The target is a helix-turn-helix type 11 domain-containing protein from Archaea.

Target sequence: MDEKMKIKEIIDTLKEAGAPLTTEELAKKTSIPMPRLRTNLYRLQEEGKIESKEEEGKLKWKTETSNPAEEKYEKMTRKHT

Starting antibody Fv, numbered sequentially along each chain: VH: EVKLQESGGGLVQPGGSMKLSCVASGFKFSEKIMSWVRQSPEKGLEWVAEIWKSEDSVATHYAESVKGKFIISRDDSKSRLYLQMNSLRAEDTGIYYCVLDLDPGIFDYYWGQGTSVTVSS VL: DIQLTQSPAFMAASPGEKVTITCSVSSSDLPWIIHWYQQKSETSPKPWIYGNSKLASGVPVRFSGSGSGTSYSLTISSMEAEDAATYYCQQFDSYPFTFGGGTKLEIK

Predicted structure:
């Protein structure tokens, strides 16, 4: 499976879930080996295509929010770095 | 504070067995990716094995040089990582490090101080 | 298996000198992410640069990382005595995970 298809599978899986997922949950839901999954998640976040958020002591991934009201609220409370 | 402490190293004869332990604290152990990495003057840094929990099962991966000889395992109730080393040879001599991938996908790695293993007659 | 070749194996630099250490990957089949470690005598390797270019916590800003394709580097813009150490590169992208052979950096 080439990297373009792996990236598409990650994004599609996050969209279909409708809720943030851990890296381990993504590993279960995709056909992507953990090493490639970790790398692709890092790259996608650096490219601004996904974001990570800590929930209950776990890091979870989601696609970028496109809802203007939700985006405004998140910007007001989000920690940047 | 993340803390990792290896133990169980020492001197062992060729063909012998040894079990390493790593005690972890300062994080939720049960959902983290853990690894063993060893270091020797001759081979430098060498990844040995990785273990992570996938839903109801445990995923393990090994370097070819130790496959069939070493067994990585974990006890989440005790926050311990283990490495059972069998059929030891001189080439297995080195410092063994416990390594944590705290949040997979952001490359937040932690290393213990290491435990020394010497395989010699 | 993916080989990481570090160059030079040994280097000495004077205070204030620019230092560049390279890590070459044996294959162009993946978009690699290279991590760098600093190791001083009698200590474990410490994460130093991750994700090709991000500095680990507490790493001085005189350090930088760059690269793409099969060639990656760690740069010190102005050498200081405390930078004397051995530096290793690593890939975690493909099993088996592999390290470079190290670059021993000394102060003149």
């Amino acid at each position: 499976m080439d990297e373009k298809m792996k990236i598409k599978e990650i994004i599609d899986t996050l969209k279909e879930a409708g809720a943030p997922l851990t890296t381990e949950e993504l590993a279960k839901k995709t056909s992507i080996p953990m090493p490639r999954l970790r790398t692709n998640l890092y790259r996608l976040q650096e490219e601004g295509k996904i974001e990570s958020k800590e929930e209950e002591g776990k890091l979870k991934w989601k696609t970028e929010t496109s809802n203007p009201a939700e985006e405004k609220y998140e910007k007001m409370t989000r920690k940047h770095t | 504070e993340v803390k990792l402490q290896e133990s169980g190293g020492g001197l062992v004869q060729p063909g012998g067995s040894m079990k390493l332990s790593c005690v972890a604290s300062g994080f939720k152990f049960s959902e983290k990716i853990m690894s063993w990495v060893r270091q020797s003057p001759e081979k430098g840094l060498e990844w040995v094995a990785e273990i992570w929990k996938s839903e109801d099962s445990v995923a393990t991966h090994y370097a070819e040089s130790v496959k069939g000889k070493f067994i990585i395992s974990r006890d989440d109730s005790k926050s311990r990582l283990y490495l059972q080393m069998n059929s030891l040879r001189a080439e297995d001599t080195g410092i063994y490090y416990c390594v944590l991938d705290l949040d997979p996908g952001i490359f937040d790695y932690y290393w213990g101080q290491g435990t020394s293993v010497t395989v010699s007659s | 298996d993916i080989q990481l070749t570090q160059s030079p194996a040994f280097m000495a630099a004077s205070p204030g000198e620019k230092v560049t250490i390279t890590c070459s990957v044996s294959s162009s089949d993946l978009p690699w992410i290279i991590h760098w470690y600093q190791q001083k005598s009698e200590t474990s390797p410490k994460p130093w640069i991750y994700g090709n270019s991000k500095l680990a916590s507490g790493v001085p800003v005189r350090f930088s990382g760059s690269g793409s394709g099969t060639s990656y580097s760690l740069t010190i813009s102005s050498m200081e005595a405390e930078d004397a150490a051995t530096y290793y590169c690593q890939q975690f992208d493909s099993y088996p995970f592999t390290f470079g052979g190290g670059t021993k950096l000394e102060i003149k």

Nothing here is measured in a laboratory: every structure is computed, and every outcome is judged from the predicted interface.

## Round 1: Light-chain 97

The light-chain swap F97Y, in CDR-L3, scores above the starting design. Phe97 rests against target Pro35. Tyrosine keeps that contact and adds a hydrogen bond to target Arg38, so the gain probably comes from placing a hydroxyl near the arginine without giving up the ring. This variant becomes the reference, the design on which further swaps are made.

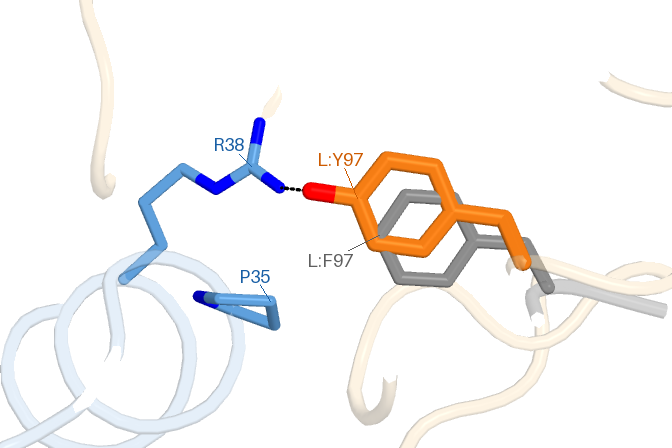
Light-chain F97Y beside target Pro35 and Arg38, with the old side chain gray, the new one orange and target residues blue. Dashes in these pictures mark polar contacts in a single prediction; the text goes by what most predictions agree on, which may be fewer bonds.

## Round 2: Heavy-chain 33 and 105

Heavy-chain I33L and G105P together rank lower than the reference. In CDR-H1, Ile33 packs against target Met34, which leucine only grazes. In CDR-H3, proline gains packing on target Leu59 and Trp61, but heavy-chain Glu50 and Glu55 lose their salt bridges to target Arg38 and Lys28, respectively. These losses may outweigh the new packing, and neither swap is kept.

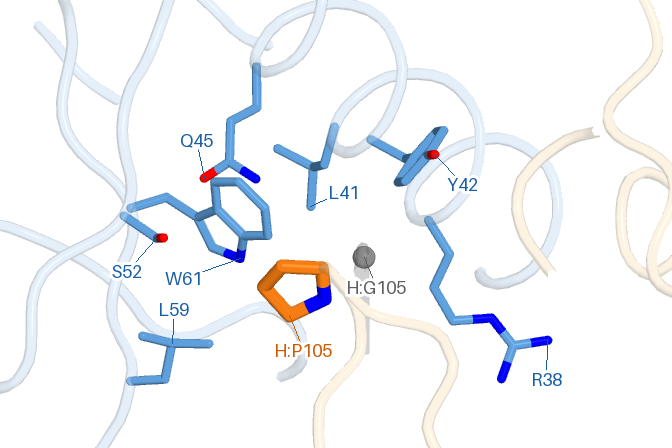
Heavy-chain G105P with target residues including Tyr42, Leu59 and Trp61.

## Round 3: Light-chain 32

Light-chain W32H, in CDR-L1, is predicted to diminish binding sharply. Both side chains only brush target Arg43, and the differences appear next door: light-chain Leu30 stops packing on target Arg36, and Pro31 of the same loop loses its backbone hydrogen bond to Arg43. Position 32 may therefore act through the shape of the loop. Tryptophan stays.

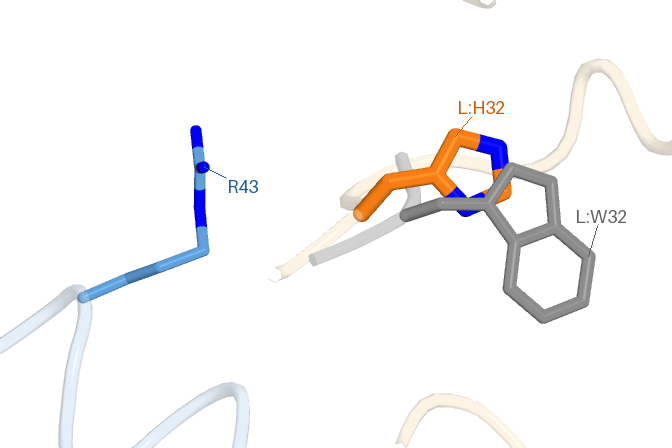
Light-chain W32H next to target Arg43.

## Round 4: Heavy-chain 101, light-chain 31 and 93

With heavy-chain D101E and light-chain P31D and D93L, the modelled interaction gets weaker. Glu101 preserves the salt bridge to target Arg38, and Asp31 preserves proline's contacts with target Arg43. Leu93, in CDR-L3, still packs on target Thr39 but cannot reproduce aspartate's hydrogen bond to it or the salt bridge to target Arg36. That is a plausible cost, although heavy-chain Glu55 also loses its pairing with target Lys28. The set is discarded.

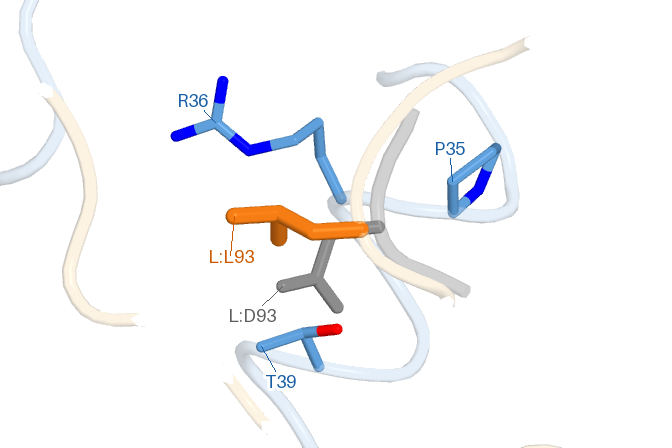
Light-chain D93L among target Pro35, Arg36 and Thr39.

## Round 5: Heavy-chain 31 and 52

The heavy-chain pair E31Q and W52K scores far below the reference and is dropped. Originally, Glu31 forms a salt bridge with target Lys58, while Trp52 in CDR-H2 covers target Glu24, Ala27 and Met34. The variant cannot be placed reliably, so its contacts are unknown. Losing either the negative charge or the broad aromatic surface could be responsible.

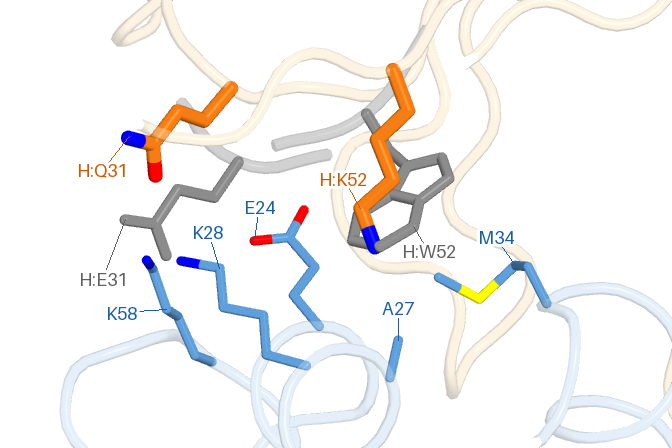
Heavy-chain W52K and E31Q with target Glu24, Ala27, Lys28, Met34 and Lys58.

## Round 6: Heavy-chain 106, light-chain 32

Heavy-chain I106L with light-chain W32L is predicted to boost binding. Leu106, in CDR-H3, keeps isoleucine's packing on target Leu59 but not on Trp61. The backbone hydrogen bond to target Arg43 passes from light-chain Pro31 to Leu32, and light-chain Asp93 gains a backbone-to-backbone hydrogen bond with target Arg36.

Leucine may seat CDR-L1 in a way that histidine does not, though its effect cannot be separated from that of I106L. Both swaps enter the reference.

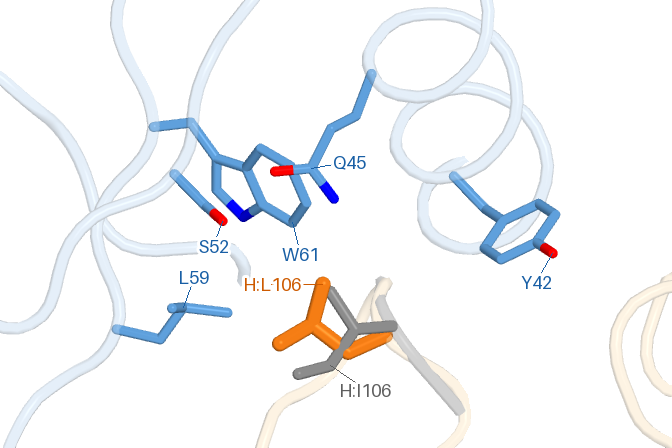
Heavy-chain I106L with target residues including Leu59 and Trp61.

## Round 7: Heavy-chain 104 and 109, light-chain 30

Combining heavy-chain P104L and Y109T with light-chain L30E is predicted to be harmful. Pro104 packs on target Thr23 and Arg38 and hydrogen-bonds to Thr23 through its backbone; neither Leu104 nor Thr109 holds a lasting contact. Glu30 gains a salt bridge to target Arg36, but heavy-chain Glu31 and Glu50 lose theirs. Heavy-chain Leu106 also moves from target Leu59 to Tyr42, suggesting a displaced CDR-H3. The reference stands.

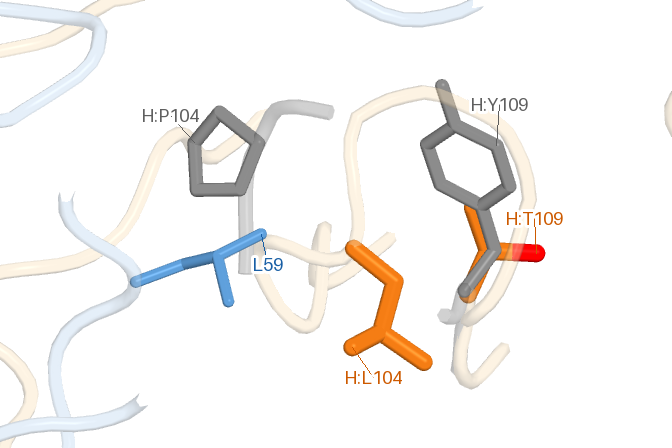
Heavy-chain P104L and Y109T with target Leu59, the old binder laid onto the new pose.

## Round 8: Heavy-chain 53, light-chain 30 and 33

Heavy-chain K53T with light-chain L30E and I33L ranks about level with the reference. Thr53 packs on and hydrogen-bonds to target Glu24, which lysine hardly reaches. Glu30 forms salt bridges with target Lys6 and Arg36, while Leu33 matches isoleucine's packing on target Thr39, Tyr42 and Arg43. These gains may be offset elsewhere: heavy-chain Glu31 lets go of target Lys58, and heavy-chain Pro104 of target Arg38. The variant is not adopted.

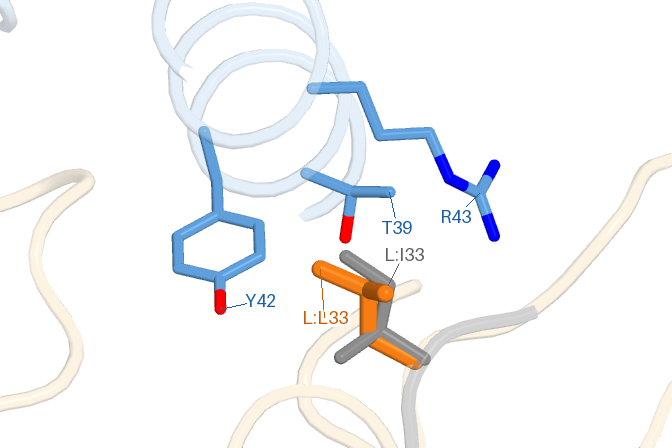
Light-chain I33L against target Thr39, Tyr42 and Arg43.

## Round 9: Heavy-chain 31, light-chain 93

The modelled interaction becomes much weaker with heavy-chain E31Y and light-chain D93M. Tyr31 gives up the salt bridge to target Lys58 and merely skims target Glu24. Met93 packs on target Arg36 and Thr39 but makes none of aspartate's polar bonds. Each swap removes an acid facing a basic residue, and nonpolar contact appears to be a poor substitute. Both acids are retained.

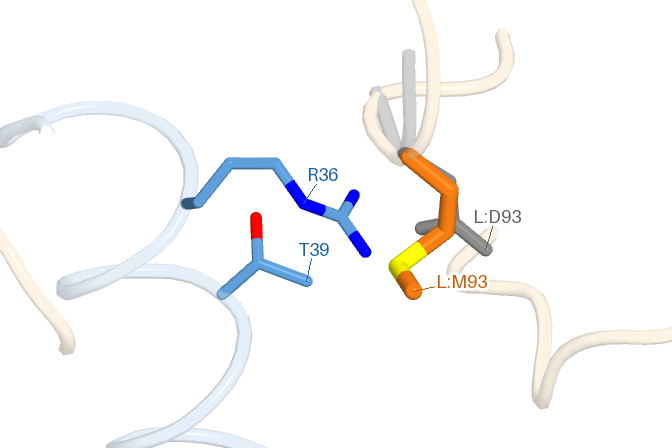
Light-chain D93M with target Arg36 and Thr39, the old binder laid onto the new pose.

## Round 10: Light-chain 51

On its own, light-chain G51V in CDR-L2 ranks far lower and is rejected. Gly51 makes only glancing contact with target Tyr42, and the valine variant yields no dependable pose. A branched side chain may crowd the tyrosine, or the loop may need a backbone conformation that glycine adopts more easily.

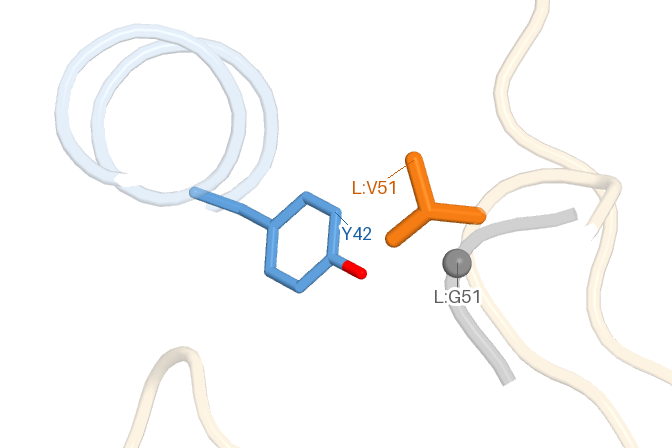
Light-chain G51V near target Tyr42, the variant laid onto the earlier design's pose.

## Round 11: Heavy-chain 103, light-chain 30 and 33

Heavy-chain D103Q, joined by light-chain L30E and I33L, scores above the reference. Gln103 in CDR-H3 packs on target Leu59 as aspartate does, but without holding a charge against that nonpolar side chain. Where Leu30 has little contact, Glu30 pairs with target Lys6 and Arg36, despite lying near the like charge of target Glu3. Leu33 maintains the existing packing.

Round 8 shares these light-chain swaps and shows no net change, so the accompanying heavy-chain swap evidently matters. All three are carried forward.

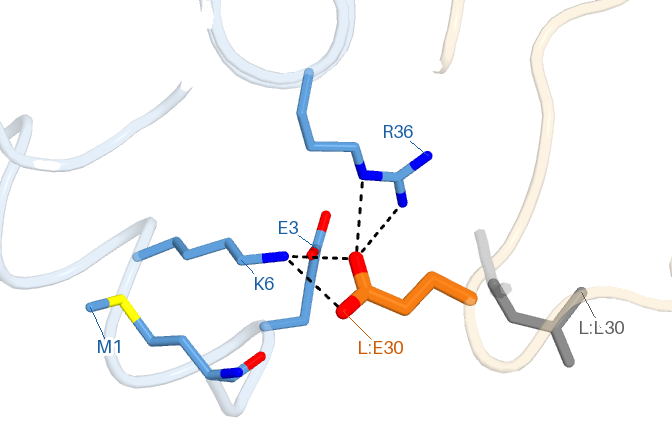
Light-chain L30E among target Met1, Glu3, Lys6 and Arg36.

## Round 12: Light-chain 92

Light-chain F92K, in CDR-L3, is predicted to diminish binding. Phe92 lies at the edge of target Pro35 and Arg38. Lysine brings a positive charge close to that arginine, and the salt bridge from heavy-chain Glu50 to it disappears. Repulsion is the likely explanation, and a new salt bridge between heavy-chain Lys32 and target Glu54 does not compensate. Phenylalanine remains.

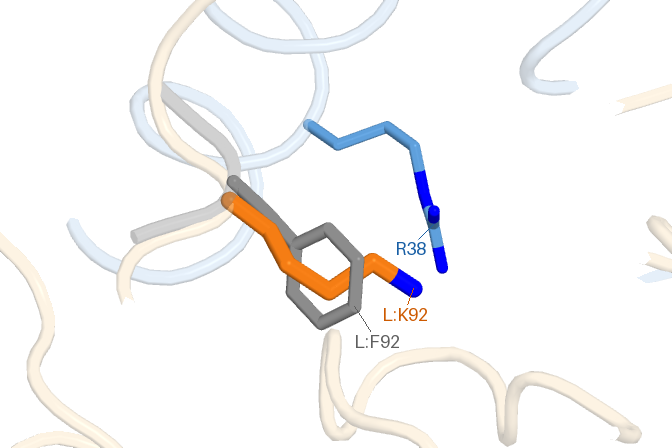
Light-chain F92K beside target Arg38.

## Round 13: Heavy-chain 56 and 104

Heavy-chain D56L plus P104L scores far below the reference. Position 56, in CDR-H2, has no stable target contact with either residue, yet its neighbors Ser54 and Ser57 both lose hold of target Lys28. Leu104 keeps the backbone hydrogen bond to target Thr23 but trades packing on Arg38 for Glu24. Either loop may be disturbed, though the contacts do not readily explain so large a drop. Neither swap is retained.

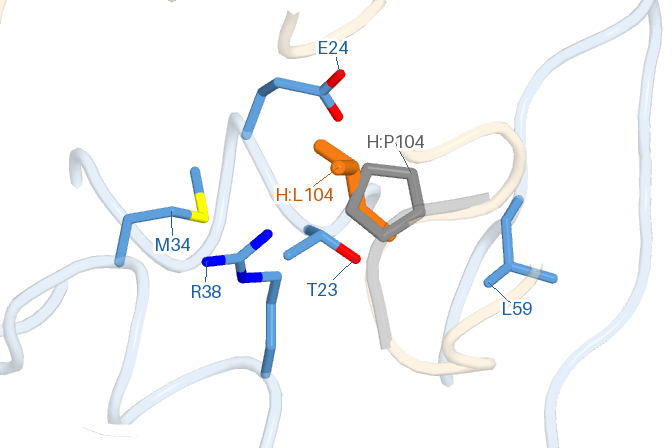
Heavy-chain P104L with target residues including Thr23, Glu24 and Arg38.

## Round 14: Light-chain 92 and 95

The light-chain swaps F92T and Y95K are together predicted to be very harmful. Thr92 stays peripheral, and Lys95 packs on target Pro35 as tyrosine does. However, heavy-chain Glu50 again loses target Arg38, and heavy-chain Lys32 loses its hydrogen bond to the backbone of target Gly57. Removing aromatic bulk from CDR-L3 and adding positive charge near a basic helix could each contribute. The reference is unchanged.

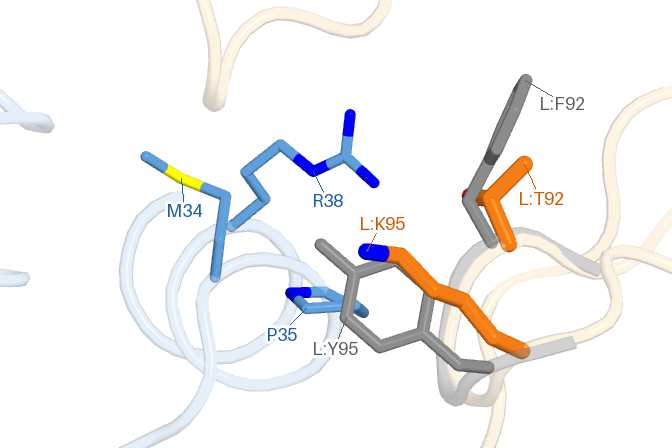
Light-chain Y95K and F92T with target Met34, Pro35 and Arg38.

## Round 15: Heavy-chain 31, 56 and 105

Heavy-chain E31D, D56L and G105R rank much lower as a set. Asp31 preserves the salt bridge to target Lys58, while Leu56 and Arg105 find no consistent partner. Heavy-chain Pro104 loses its contacts with target Thr23 and Arg38. A bulky cation replacing the adjacent glycine may dislodge CDR-H3, although D56L also appears in round 13's large drop. These swaps are left out.

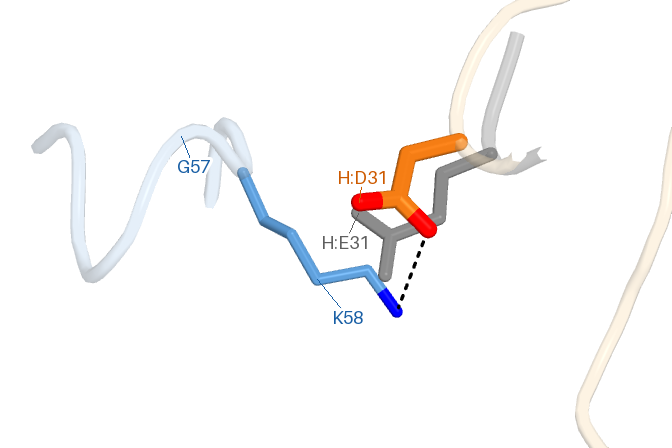
Heavy-chain E31D near target Gly57 and Lys58.

## What the target wants

The best design is that of round 11, carrying heavy-chain D103Q and I106L and light-chain L30E, W32L, I33L and F97Y. It ranks far above the start, and its interface is predicted with moderate confidence.

Final sequence: VH: EVKLQESGGGLVQPGGSMKLSCVASGFKFSEKIMSWVRQSPEKGLEWVAEIWKSEDSVATHYAESVKGKFIISRDDSKSRLYLQMNSLRAEDTGIYYCVLDLQPGLFDYYWGQGTSVTVSS VL: DIQLTQSPAFMAASPGEKVTITCSVSSSDEPLLIHWYQQKSETSPKPWIYGNSKLASGVPVRFSGSGSGTSYSLTISSMEAEDAATYYCQQFDSYPYTFGGGTKLEIK

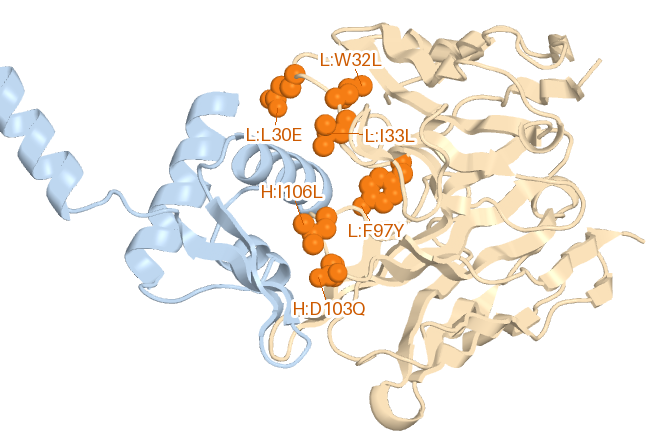
The final complex, with the target pale blue, the binder pale orange and side chains that differ from the start as orange spheres.

The predictions favor acids facing the target's basic residues: heavy-chain Glu50 and Asp101 at Arg38, heavy-chain Glu31 at Lys58, light-chain Asp93 at Arg36, and light-chain Glu30 at Lys6 and Arg36. Light-chain Tyr97 adds a hydrogen bond to Arg38 and is the only improvement isolated to a single swap.

Around these polar contacts, the favored design supplies rings and aliphatic side chains. Heavy-chain Trp52 covers target Ala27 and Met34, and heavy-chain Pro104, Leu106 and Phe107 meet target Thr23, Leu59 and Tyr42, respectively. Light-chain Tyr95 and Tyr97 pack on target Pro35, while light-chain Leu33 lies across target Thr39, Tyr42 and Arg43.

The predictions argue against positive charge near target Arg38, valine at light-chain Gly51 and histidine at light-chain position 32. With less certainty, because the swaps come in groups, they also disfavor removing the acids at heavy-chain 31 and 56 or light-chain 93, and replacing heavy-chain Pro104 or Gly105.